A binder for this (2Fe-2S)-binding protein from Alphaproteobacteria faces a mixed surface. A loop of glycine, alanine and cysteine offers mostly backbone and small side chains, while the helices beside it set exposed methionine and leucine among charged residues. The problem is to cover the nonpolar groups without leaving polar ones buried and unpaired.

Target sequence: MIEVDFVTSDGSRERLYGREGYTLMEVAVRAGIPGIRAECGGACACATCHVSVAPEWAERVGPPHLAEDMLLDSLDRTPTSRLACQVKLKAALNGLEVRVPE

Starting minibinder, 72 residues: SEALERRIREMRRFMEEFHEQTVAKIRREGATGDSPGYRGKTEADLEAQIARVRAIHEAAMDRYIEKVIAEN

Predicted starting complex, target first:
Amino acid sequence: MIEVDFVTSDGSRERLYGREGYTLMEVAVRAGIPGIRAECGGACACATCHVSVAPEWAERVGPPHLAEDMLLDSLDRTPTSRLACQVKLKAALNGLEVRVPE
Amino acid sequence: SEALERRIREMRRFMEEFHEQTVAKIRREGATGDSPGYRGKTEADLEAQIARVRAIHEAAMDRYIEKVIAEN
Repeated sequence: MIEVDFVTSDGSRERLYGREGYTLMEVAVRAGIPGIRAECGGACACATCHVSVAPEWAERVGPPHLAEDMLLDSLDRTPTSRLACQVKLKAALNGLEVRVPE
Repeated sequence: SEALERRIREMRRFMEEFHEQTVAKIRREGATGDSPGYRGKTEADLEAQIARVRAIHEAAMDRYIEKVIAEN
């Protein structure tokens, strides 16, 4: 199981666990994290799974690929923004921290 | 220029492939109810969602390509 901390816009911290190969969005939606919705079913087209990766984790998570980068440009992105549906859990990400925008 | 035009065509193709994969996922999960967000959705609900996704993908692609053109 891979541990992930979600910091929501109200400052709450939720520690969640997911299997390797699950997406960050699948973990958040299953747990009912505020601000991450299942409206697109993991498609990330409606920007409902936008997260900012904590700076110390950004390099390990890696940059968005081209399609994700195009989508993120349409949002109020930060330098560490990712779409949660595009981040797959792996052992190297155990302890990952992300922030959910409002 | 030919290089710029080739780059733009590649970006359009990449986003189209991503869009098709997204639609396939929406239809698969909507039909099976595998995702809580898709459970109980009608065919009309799925088609409306796909239309919204298309609009978002097209707008994002157009804006991004516009930036690439401006860089030249």

All structures and effects described here come from computation, with no experimental measurement behind them. The binder meets the target with two helices and their connecting loop. Each design is made from, and compared with, the best one so far, called the template.

## Design 1: M15E + R63N

M15E + R63N is predicted to be harmful. In the template, M15 on helix 1 lies against the target's A67 and M70, and R63 on helix 2 meets its S74. The variant cannot be placed reliably. A charge on that nonpolar patch is a plausible cause, though neither swap is tested alone.

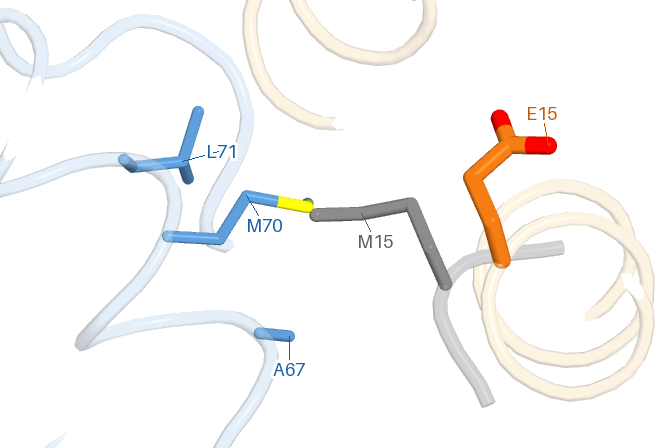
M15E near target A67, M70 and L71, with the old side chain gray, the new one orange and target residues blue. These views use one predicted model apiece and draw its polar contacts as dashes; the text counts only contacts that most of the models share.

## Design 2: D34E

The loop swap D34E leaves the modelled interaction about the same, and the template stays. Neither acid makes a lasting contact with the target, so the extra methylene appears to have little to act on.

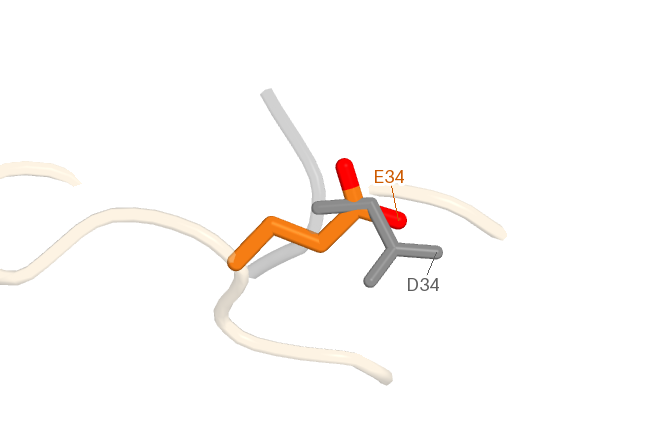
D34E, with no target residue close enough to be drawn.

## Design 3: Y64L

Y64L is expected to hurt. From helix 2, the tyrosine hydrogen-bonds to target D69 and rests against D69, M70 and D73. Leucine offers neither the hydroxyl nor the broad ring, which may be why no dependable binding geometry emerges.

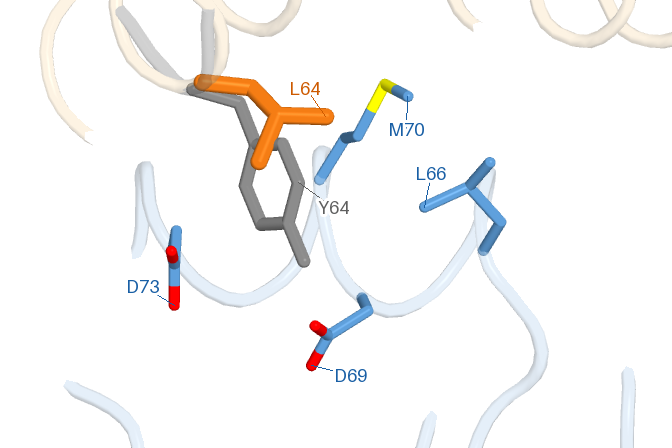
Y64L laid onto the template's pose, with target L66, D69, M70 and D73.

## Design 4: E29Y + S35L

With E29Y + S35L, predicted affinity is much higher. Both old residues only graze target G41. Now Y29 on helix 1 leans on target E26 and hydrogen-bonds to it, while L35 in the loop covers target M25, E26 and V29. The binder's D34 also gains a backbone hydrogen bond to target R30, and its P36 reaches V29. Together the swaps seem to extend the interface onto this target helix, and both enter the template.

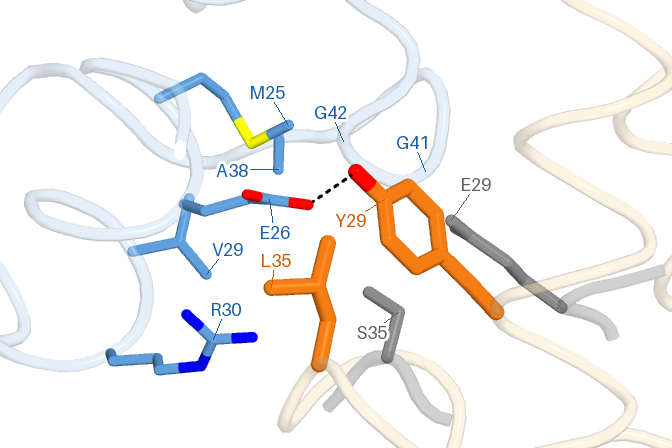
E29Y + S35L among target M25, E26, V29, R30 and G41.

## Design 5: R28T + D34E

R28T + D34E is predicted to be helpful and is carried forward. On helix 1, T28 gives up the arginine's faint contact with target E26. E34 keeps the backbone hydrogen bond to target R30, but in this model loses the salt bridge and sits near the like charge of E26. Binder Q49 also slips off target C40. These contacts do not explain the gain.

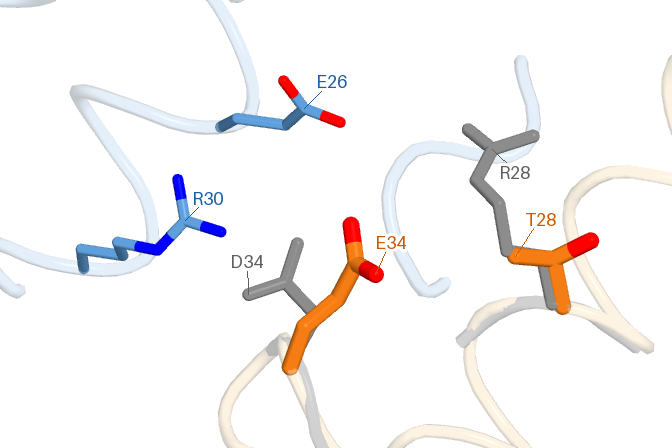
R28T + D34E beside target E26 and R30.

## Design 6: I56M + A60F

The modelled interaction gets much weaker with I56M + A60F. On helix 2 of the template, I56 touches target A45 and A60 sits against target L71. The variant has no trustworthy placement. A phenyl ring may not fit where a methyl did, although M56 could share the blame.

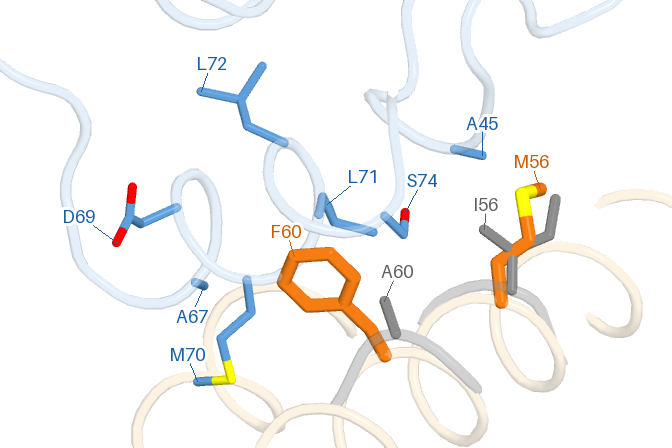
I56M + A60F laid onto the template's pose, near target A45, M70, L71 and S74.

## Design 7: K67I

K67I is expected to hurt badly. The lysine, on helix 2, forms a salt bridge with target D73, and with isoleucine there the complex is no longer modelled with confidence. The likely cost is leaving that carboxylate without a positive partner.

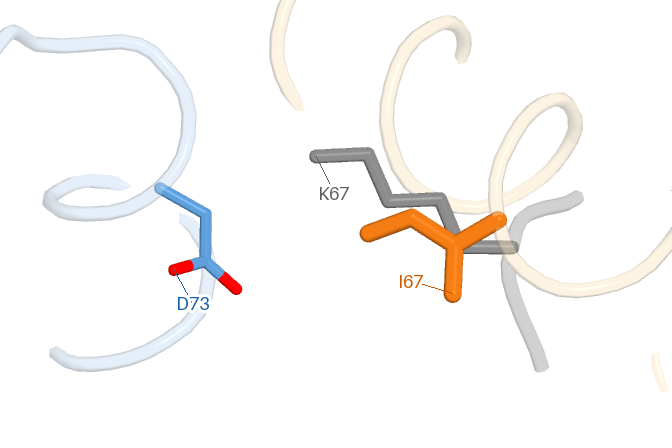
K67I opposite target D73.

## Design 8: Y38R + R52M

Predicted affinity is far lower for Y38R + R52M. The loop's Y38 lies over target G41, whereas R52 on helix 2 only brushes target E39. No reliable pose remains. A flat ring suits the exposed backbone of glycine, so its loss is the likelier cause, though the swaps are not separated.

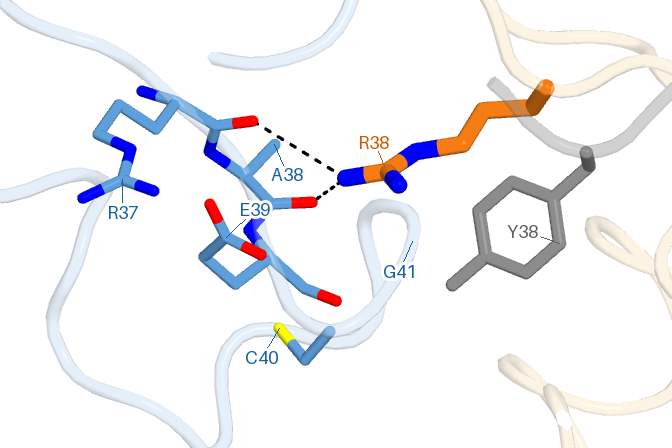
Y38R beside target R37, A38, E39, C40 and G41.

## Design 9: L35K + H57Y

L35K + H57Y is predicted to be very harmful. In the template, the loop's L35 nestles among target M25, E26 and R30, and H57 on helix 2 contacts target L71. The variant's position is uncertain. Lysine may spoil the leucine's nonpolar fit, tyrosine may crowd L71, or both.

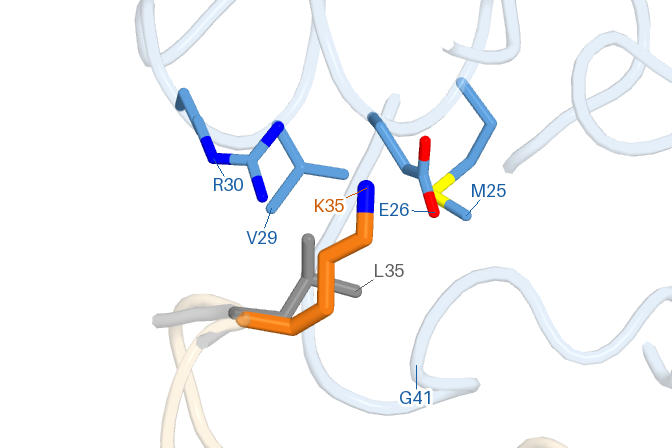
L35K laid onto the template's pose, with target M25, E26, V29, R30 and G41.

## Design 10: F14A

F14A makes the modelled interaction stronger and joins the template. Alanine on helix 1 still touches target L66, as phenylalanine did, and binder E10 now reaches that leucine too. Removing the ring may let the helix settle more comfortably against it.

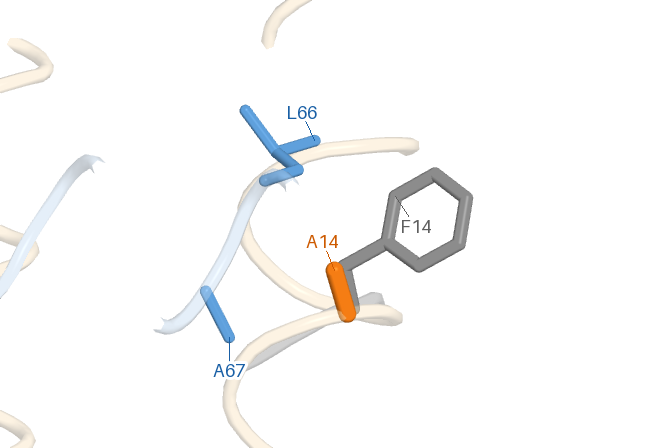
F14A next to target L66 and A67.

## Design 11: M61A

M61A is predicted to be harmless, but is not kept. The shorter side chain on helix 2 nearly loses touch with target M70, while binder M15 picks up target L71. The binder's M11, M15 and Y64 also cover M70, which may make M61 dispensable.

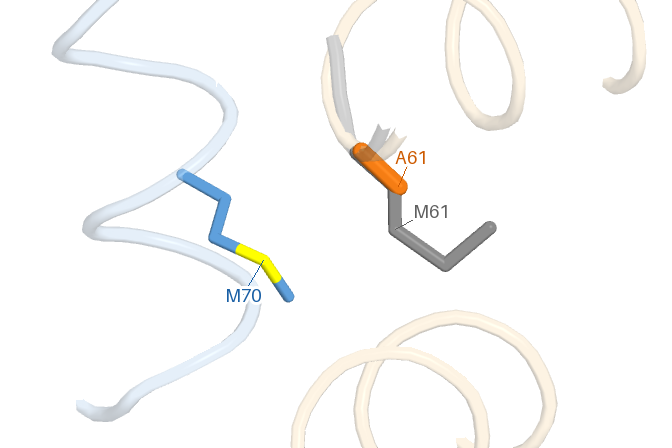
M61A facing target M70.

## Design 12: E34F + Y38F

Predicted affinity hardly moves with the loop swaps E34F + Y38F, so the template stands. F34 trades the salt bridge to target R30, and the like charge near E26, for packing against target Y22, E26 and R30. F38 stays on target G41 but cannot hydrogen-bond to its backbone. Binder R39 also comes near the positive R30. Gains and losses may cancel.

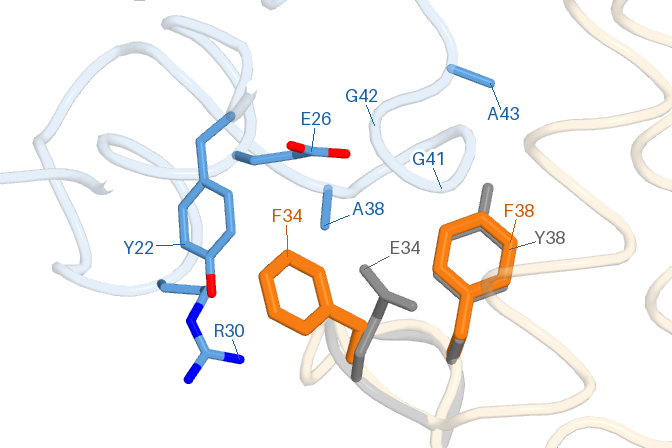
E34F + Y38F with target Y22, E26, R30 and G41.

## Design 13: Q49E + I56R

Q49E + I56R, both on helix 2, is expected neither to help nor to hurt, and is set aside. E49 turns a glancing contact into a hydrogen bond with the backbone of target G41. R56 lies against target A45 and C46 as isoleucine did, presumably using its aliphatic stem. Binder E10 loses target L66.

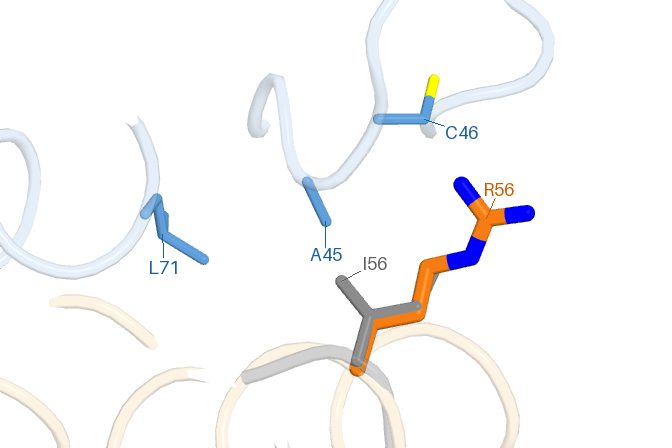
I56R near target A45, C46 and L71.

## Design 14: M11I + M61K

The modelled interaction is essentially unchanged by M11I + M61K, and neither swap is kept. I11 on helix 1 holds target M70 but releases L66, which binder Y64 now touches. K61 meets M70 as methionine did, suggesting that lysine's methylenes are an adequate substitute.

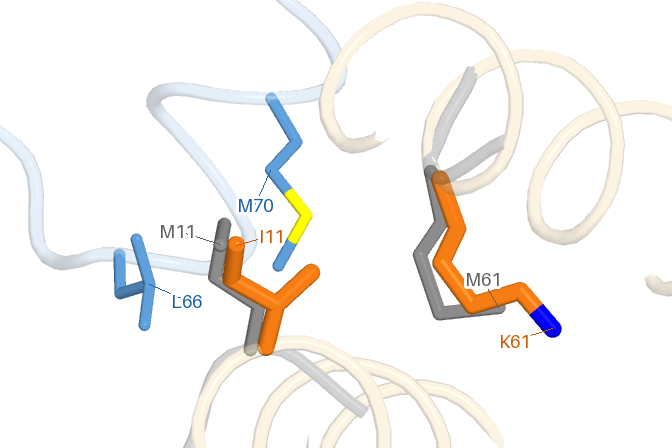
M11I + M61K around target L66 and M70.

## Design 15: A14M + Y64S

A14M + Y64S lowers predicted affinity. M14 retains the contact with target L66, but the binder's E10 and M11 lose theirs. S64 still touches target M70, yet drops the hydrogen bond to D69 and the contact with D73. Added bulk at 14 and lost reach at 64 could both contribute.

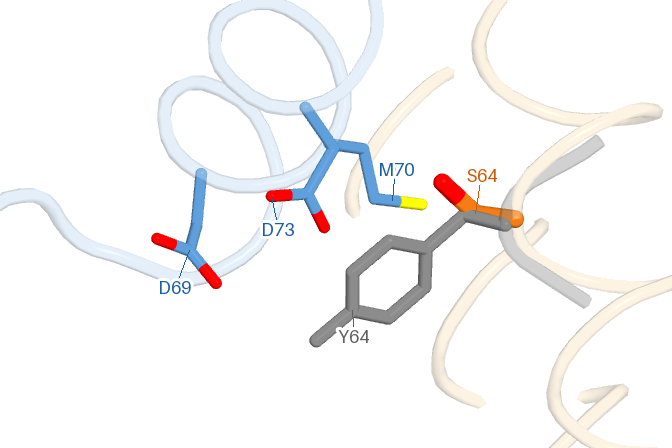
Y64S with target D69, M70 and D73.

## Design 16: Y64F + K67H

Y64F + K67H is predicted to be harmful. F64 keeps a ring against target M70 and D73 but has no hydroxyl for D69. H67 loses the salt bridge to D73 and finds no stable partner. Ring packing alone apparently cannot make up for losing both polar links.

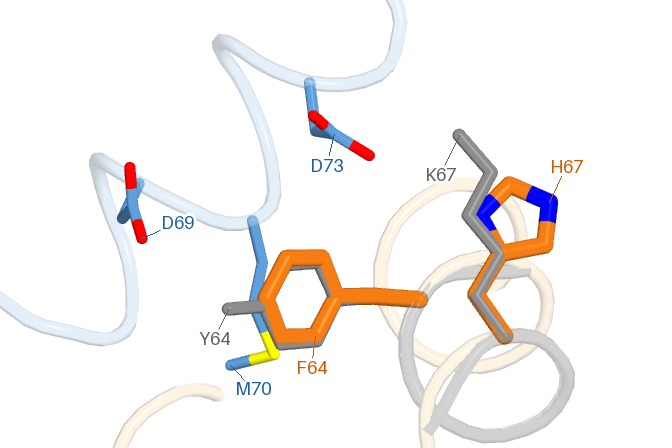
Y64F + K67H opposite target D69, M70 and D73.

## Design 17: D62E

D62E is predicted to be harmless and leaves the template as it is. Neither acid at this helix 2 position engages the target consistently. Elsewhere, binder Q49 gains a hydrogen bond to the backbone of target E39, while binder I26 and V53 lose target A43 and A45, respectively.

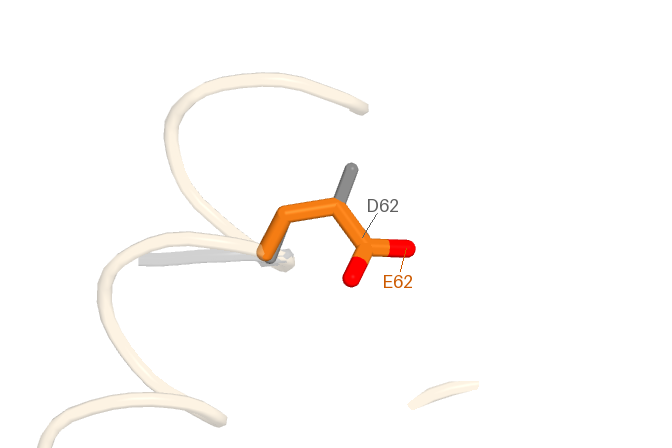
D62E, with no target residue within drawing distance.

## Design 18: K25T + A60M

With K25T + A60M, the modelled interaction gets far weaker. Position 25 on helix 1 merely shifts a marginal contact from target A43 to G41. M60 touches target L71 as alanine did, and binder M15 now does too. The contacts alone do not account for the drop, but together with design 6 it suggests little room at 60.

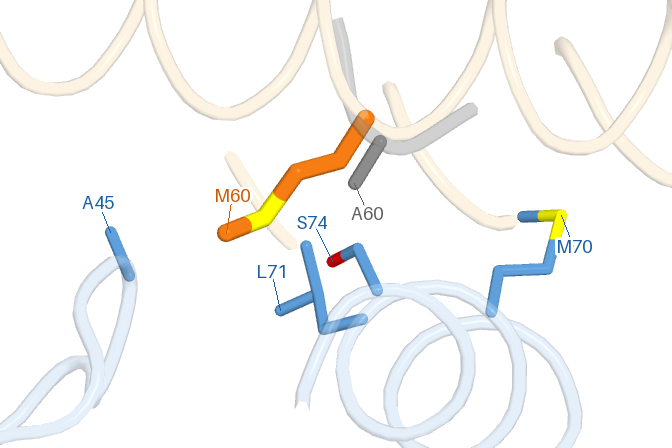
A60M among target A45, M70, L71 and S74.

## Design 19: M11I + G37P

M11I + G37P is expected to make little difference and is not adopted. I11 again keeps target M70 and loses L66, which binder E10 also leaves and Y64 picks up. In the loop, proline adds a contact with target V29 that glycine lacked, without evident net benefit.

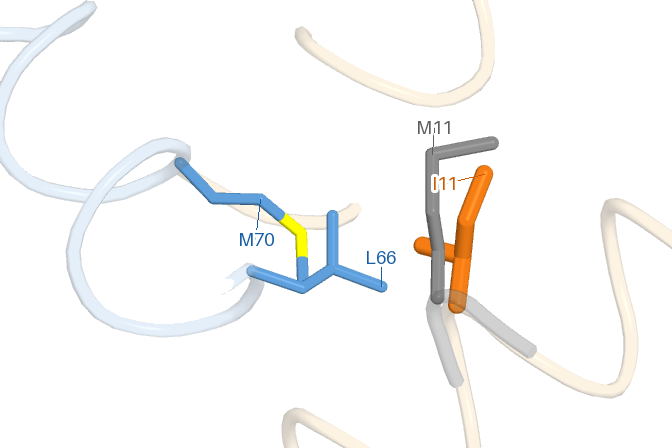
M11I beside target L66 and M70.

## The overall best

Design 10 ranks highest. It carries F14A + R28T + E29Y + D34E + S35L, its interface is modelled with confidence, and its predicted affinity is much higher than that of the start.

Final sequence: SEALERRIREMRRAMEEFHEQTVAKIRTYGATGELPGYRGKTEADLEAQIARVRAIHEAAMDRYIEKVIAEN

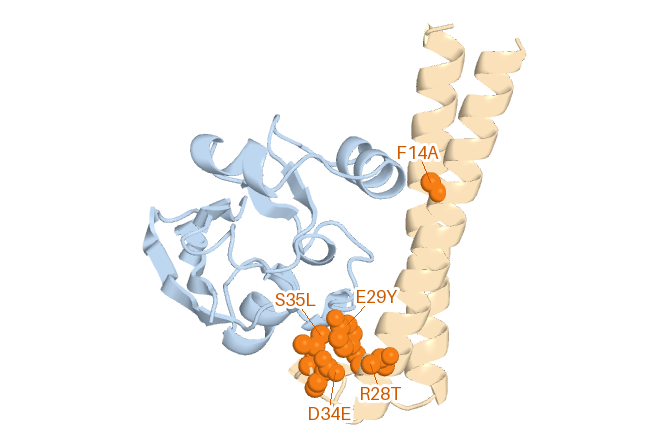
The whole final complex, with the target pale blue, the binder pale orange and side chains that differ from the start as orange spheres.

## What this target wants

The predictions favor nonpolar cover for target L66, A67, M70 and L71, supplied largely by binder M11, M15 and F18, with alanine at 14 and 60. At the acidic edge of that patch, they favor tyrosine at 64 to hydrogen-bond with target D69 and lysine at 67 to pair with D73.

Along the target's loop, binder T22, I26, V53 and I56 meet small side chains, and an aromatic ring at 38 lies over target G41. The target helix bearing M25, E26 and R30 is best served by tyrosine at 29 together with leucine at 35.

Binder positions 11, 34, 37, 49, 61 and 62 tolerate the alternatives tried. The predictions argue against bulk at 14 and against giving up Y64 or K67. On the less direct evidence of paired swaps, they also discourage a large residue at 60 and charges at 15, 35 or 38.